Variants of a minibinder against a HEAT repeat protein

The target was a HEAT repeat-containing protein from Prolixibacteraceae, or possibly one domain of it: MNKTKINQAIKTQLFSADKDQVLTALNKLKESGNKDYLPILFELMVAGCETEVEKQIQKLLGTVKDKETIPVFINALQEEHFKPIRKNIATSCWQNGLDFSDDIEVFVDLVINDNWETAFEAFTVIDNMEHFPSAEVMKPIKLKIARALKVADERRAYMLEELLKLST

The starting design was an 83-residue minibinder: SKLREFDNPDVAVLADYLDQMLQATADEDDARFERVKEQFEDTLERFERENPGDEEAAAITRQAKHSLTKAIFVQFEAIVARQ

Co-folded model of the target and the binder:
Amino acid sequence: MNKTKINQAIKTQLFSADKDQVLTALNKLKESGNKDYLPILFELMVAGCETEVEKQIQKLLGTVKDKETIPVFINALQEEHFKPIRKNIATSCWQNGLDFSDDIEVFVDLVINDNWETAFEAFTVIDNMEHFPSAEVMKPIKLKIARALKVADERRAYMLEELLKLST
Amino acid sequence: SKLREFDNPDVAVLADYLDQMLQATADEDDARFERVKEQFEDTLERFERENPGDEEAAAITRQAKHSLTKAIFVQFEAIVARQ
């Protein structure tokens, strides 16, 4: 039987109307957090938390080192519910330095299709990758980038051209 | 700037160069922008070389690259707007 990894007292604090309770809970997650708290943090951001709370959530997400969180970040980037915070999620992905290279196409799609701010953050994730998928995996992705480049505005075209250079 | 949050003397130099690049953009001084960009790149390369395997240095490098690319886009848009 799998036990819940979420401390209910911390969860209650995270959803408190009292900002100081929320900040206290976020501080506890620095030491006792795990991947199961990530969707809760995303919910707080999409629900519209105070600026100081959002800043602390962003900071916490930017320091995540557990590679088992990679699917959680990737799934959230593909969830329509979290669309308003895709910029914040993508920022976390380059800040934390986790290896997202197996999911590079998710970020390529953001560079091609999302608003400028989100596209730029997704570009930064790819720009920081130390490893790329095999040439066989990258070939269709490069074709997608080349097709998008034909219709891109100037800022997006710059990013797409840089992505082609990085993946060569 | 986000770079100054790391409280590191080498980071302060990088942050100062970013401020100078943004000022060069505001002053429409493209030559100065390019000179300071080169100084930033040289300083970042040295910082990376001197701090292999350091997670804080890696985080600083990721932030520095993000900030530099953003400054380049601000400069690109400023040039286009003048024409």

The site was largely helical, mixing the target's aromatic W94, W116, F120, F123 and Y158 with its charged K65, E121, D127, E154 and R155. The binder's fourth helix lay across it, with R62 and H66 near target W94, and F73, F76 and E77 toward target E154 and R155. All structures and outcomes here were computed, so each verdict on binding is a prediction with no measured affinity behind it.

The first step combined K70A and E77D in the binder's fourth helix, and was predicted to be beneficial. Alanine still rested against target F120, and aspartate kept the salt bridge to target R155. Shorter side chains may have made these contacts with less loss of flexibility, but neither mutation could be credited alone. Both were carried forward in the running best.

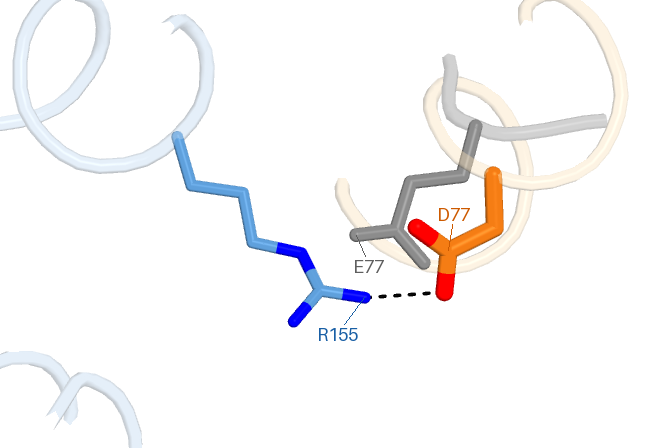
E77D beside target R155, with the old side chain gray, the new one orange and the target blue. Throughout, dashed lines are the polar contacts of just the one model drawn; a bond that most other predictions lack is treated as absent in the text.

T61Y with K65R, on the same binder helix, left predicted binding about unchanged. Tyrosine, like threonine, only grazed target N128. Binder K65 had skirted target D127 and N128, whereas arginine formed a salt bridge with the former and lay against the latter. An exposed ion pair competes with water, which may explain the lack of gain. Neither mutation was kept.

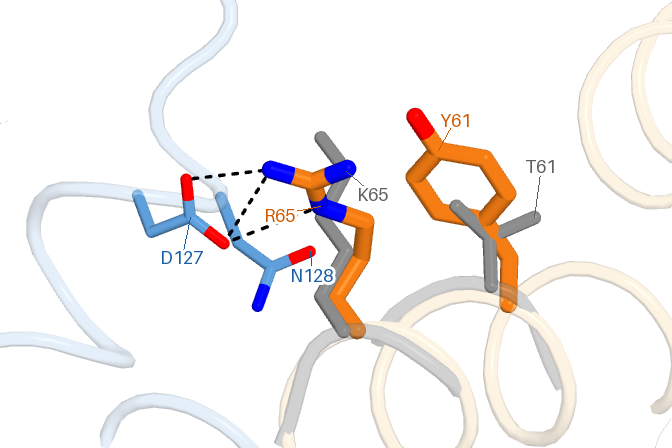
Binder K65R and T61Y with target D127 and N128.

Pairing K65S with F73Y gave a poorer predicted binder, which was set aside. Serine remained at the fringe of target D127 and N128. Binder F73 had nestled among target W116, F120, R155, Y158 and M159; tyrosine lost F120 and hydrogen-bonded to the backbone of R155 and M159. Accommodating its hydroxyl may have displaced the ring, although the serine could have shared the blame.

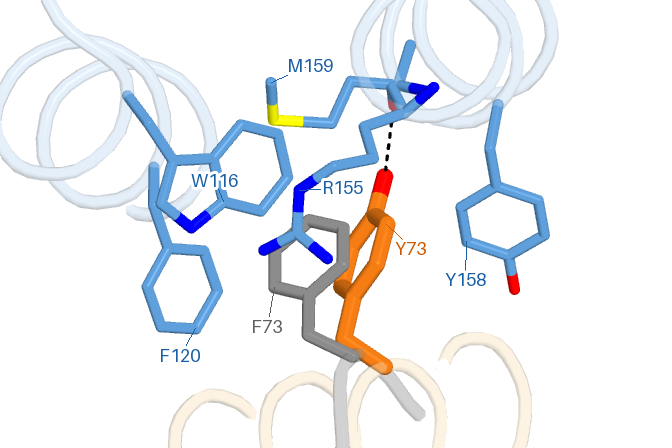
F73Y among target W116, F120, R155, Y158 and M159.

D77E and V80A together were predicted to be neutral and were not retained. The restored glutamate still paired with target R155, while alanine gave up a marginal contact with target E154. Either acid therefore seemed adequate at binder position 77.

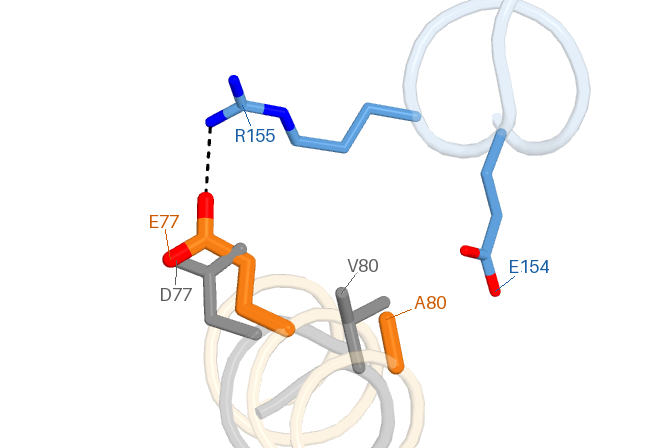
D77E and V80A with target E154 and R155.

R62F was predicted to be severely damaging and was rejected. The binder's arginine had lain against target W94, G97 and N128 and donated hydrogen bonds to the backbone of W94 and Q95. Phenylalanine kept the packing but had no donor, and binder F73 also lost contact with target R155. The hydrogen bonds apparently outweighed any repulsion between the arginine and nearby target K65.

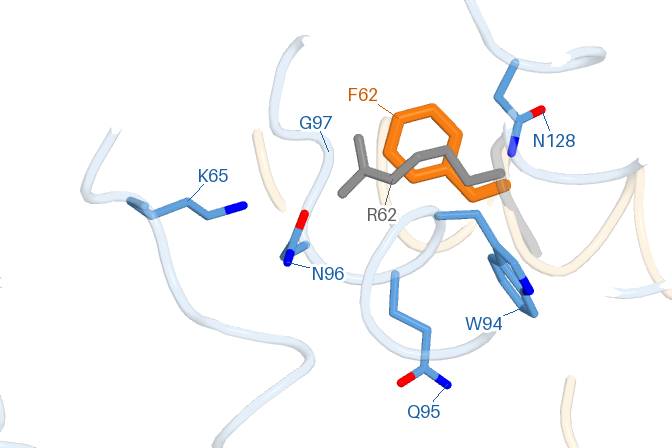
R62F with target K65, W94, Q95, G97 and N128.

V11A, in the binder's second helix, improved predicted binding and joined the running best. Neither valine nor alanine made steady contact with the target, so the contacts did not explain the gain.

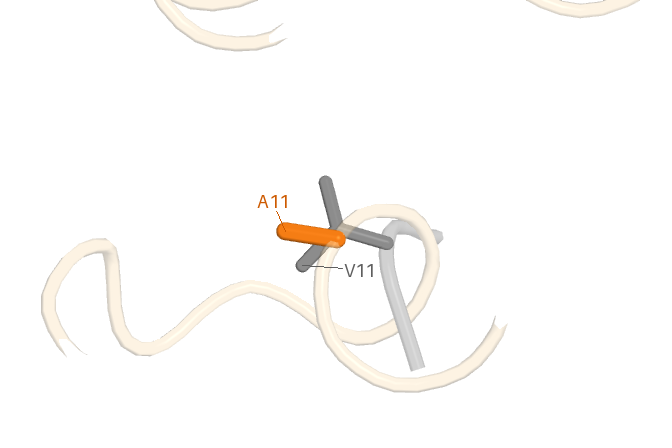
V11A, with no target residue near enough to draw.

The next step, F73P with F76L, greatly reduced predicted binding and was discarded. Proline reached target W116 and R155 but lost F120, Y158 and M159. Leucine only brushed target E154 and Y158, against which binder F76 had rested. Lost nonpolar contact and distortion of the helix by proline were both plausible causes, and the step did not separate them.

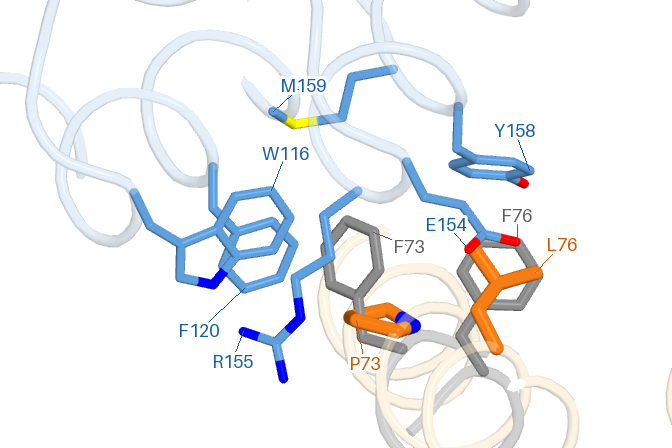
F73P and F76L with target W116, F120, E154, R155, Y158 and M159.

A70P was expected to hurt, and alanine stayed. Proline still met target F120, but binder T69 lost target F123, and binder F73 lost target F120 and M159. Proline lacks the amide hydrogen needed for a regular helical hydrogen bond, so a local distortion probably shifted these neighbours.

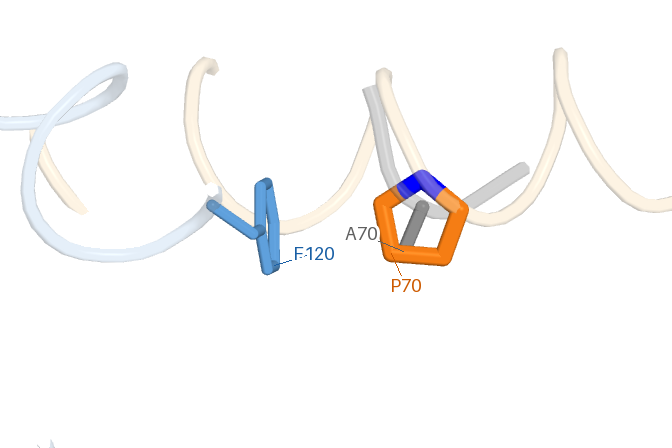
A70P beside target F120.

R62Y made a far poorer predicted binder and was dropped. Like phenylalanine, tyrosine preserved contact with target W94, G97 and N128 but not the hydrogen bonds to the backbone of W94 and Q95. A hydroxyl on a rigid ring seemed no substitute for a guanidinium group on a flexible chain.

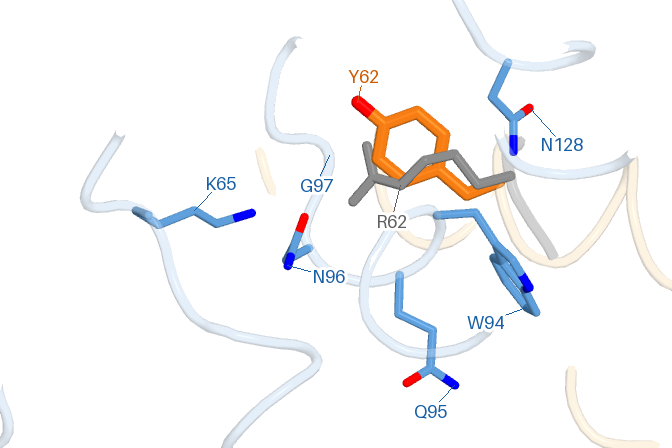
R62Y with target K65, W94, Q95, G97 and N128.

D16S, in the binder's second helix, was predicted to be tolerated without gain. Neither side chain steadily engaged the target, and the running best kept its aspartate.

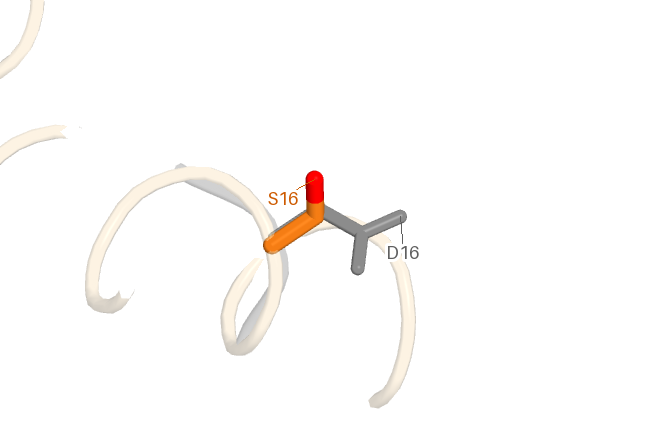
D16S, with no target residue close enough to show.

H66I was predicted to be strongly deleterious and was not adopted. The binder's histidine had fitted among target W94, F120, E121 and T124, hydrogen-bonding to E121. The variant could not be placed on the target with confidence, so its contacts were unknown. Isoleucine offers neither a flat ring nor a polar group, and this mixed aromatic and acidic patch may have needed both.

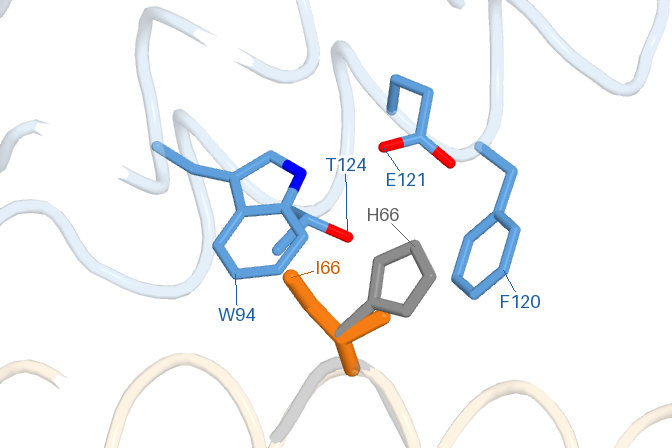
H66I laid onto the earlier design's pose, with target W94, F120, E121 and T124.

F76I was predicted to be advantageous and entered the running best. Isoleucine lay against target E154 and Y158, as phenylalanine had. Elsewhere, binder K65 gained a hydrogen bond to the backbone of target D127 and binder V80 settled against target E154, although binder F73 lost target Y158. The compact, branched side chain may have let the helix seat more favorably.

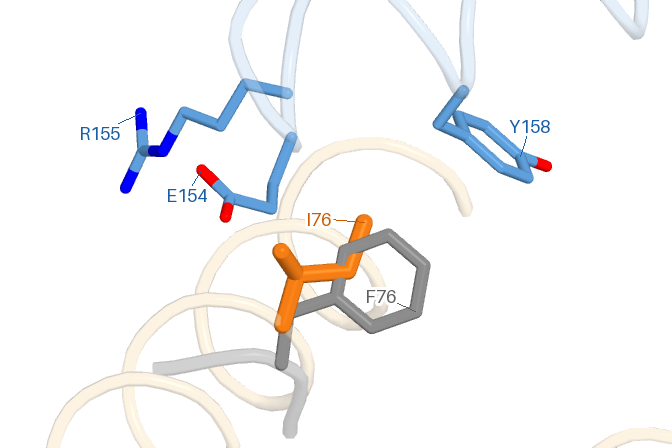
F76I with target E154, R155 and Y158.

With E48R, in the binder's third helix, predicted binding was essentially unchanged. The position had no steady target contact with either charge, and the mutation was left behind.

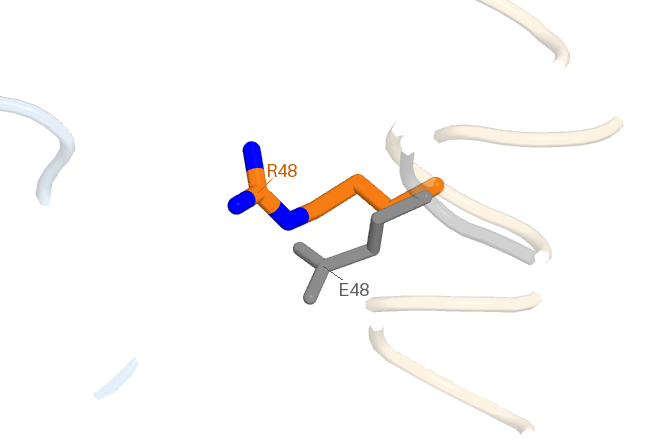
E48R, with no target residue within drawing range.

A70L combined with F73Y was expected to hurt badly, and neither was kept. Leucine maintained alanine's contact with target F120. Tyrosine again lost that residue, while gaining target Y158 and a hydrogen bond to the backbone of target R155. Binder Q63 now reached target W94, but binder K65 lost its bond to target D127 and binder I76 left target E154. These scattered changes suggested a shifted helix. Both steps containing F73Y reduced predicted binding, which cast suspicion on it, though it was never tried alone.

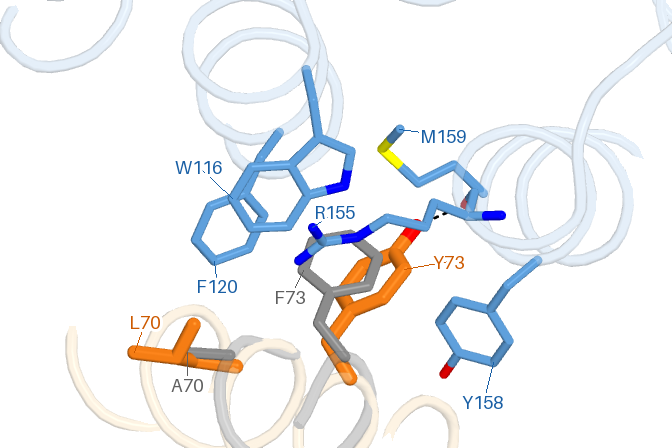
F73Y and A70L with target W116, F120, R155, Y158 and M159.

Binder K65R, now by itself, was predicted to be neutral. Lysine had touched target D127 and hydrogen-bonded to its backbone; arginine bonded to target N128 instead. One polar contact seemingly replaced another of similar worth, and lysine remained.

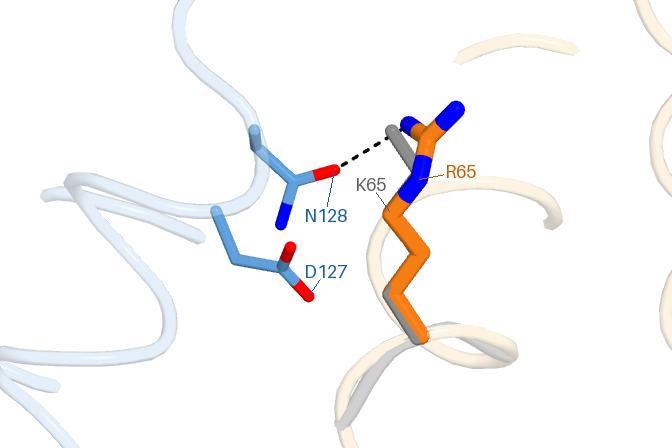
Binder K65R with target D127 and N128.

E38G in the binder's third helix and I79V in its fourth together left predicted binding much the same. Neither position held a steady target contact before or after, and the running best stood.

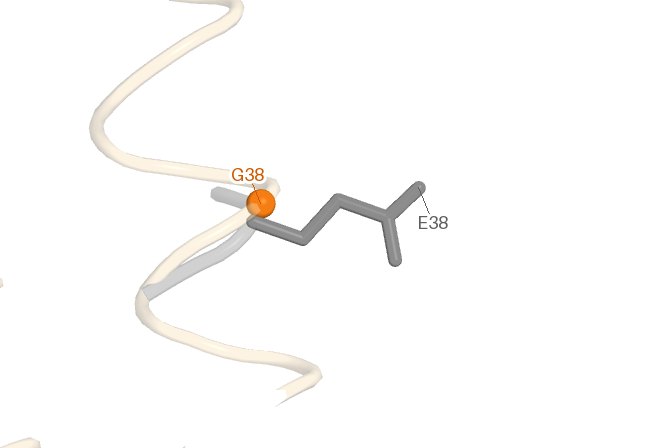
E38G, with no target residue near enough to appear.

The best design overall carried V11A, K70A, F76I and E77D, had a confidently modelled interface, and was a far better predicted binder than the start: SKLREFDNPDAAVLADYLDQMLQATADEDDARFERVKEQFEDTLERFERENPGDEEAAAITRQAKHSLTAAIFVQIDAIVARQ

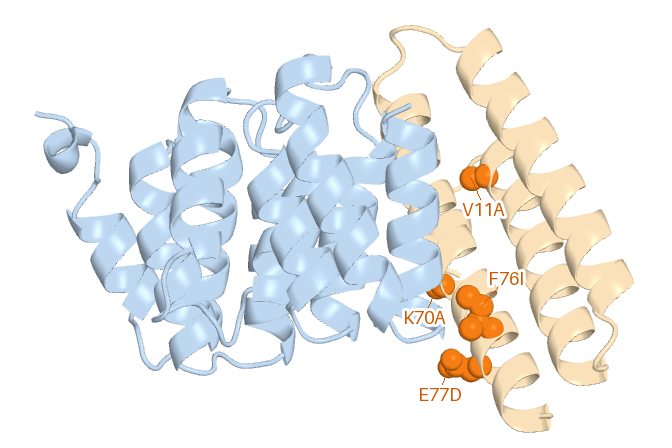
The final complex, with the target pale blue, the binder pale orange and the side chains that differ from the start as orange spheres.

For this target, the predictions favored an unbroken binder helix anchored at positions 62, 66 and, less directly tested, 73. They favored arginine at 62 to hydrogen-bond to the backbone of target W94 and Q95, histidine at 66 to meet target aromatic rings and E121, and phenylalanine at 73 to lie among target W116, F120, R155 and M159. In support, isoleucine surpassed phenylalanine at binder position 76, alanine sufficed at 70, lysine or arginine served at 65, and either acid at 77 paired with target R155. The predictions argued against aromatic replacements for binder R62, isoleucine at 66, proline within the contact helix and, with less certainty, tyrosine at 73.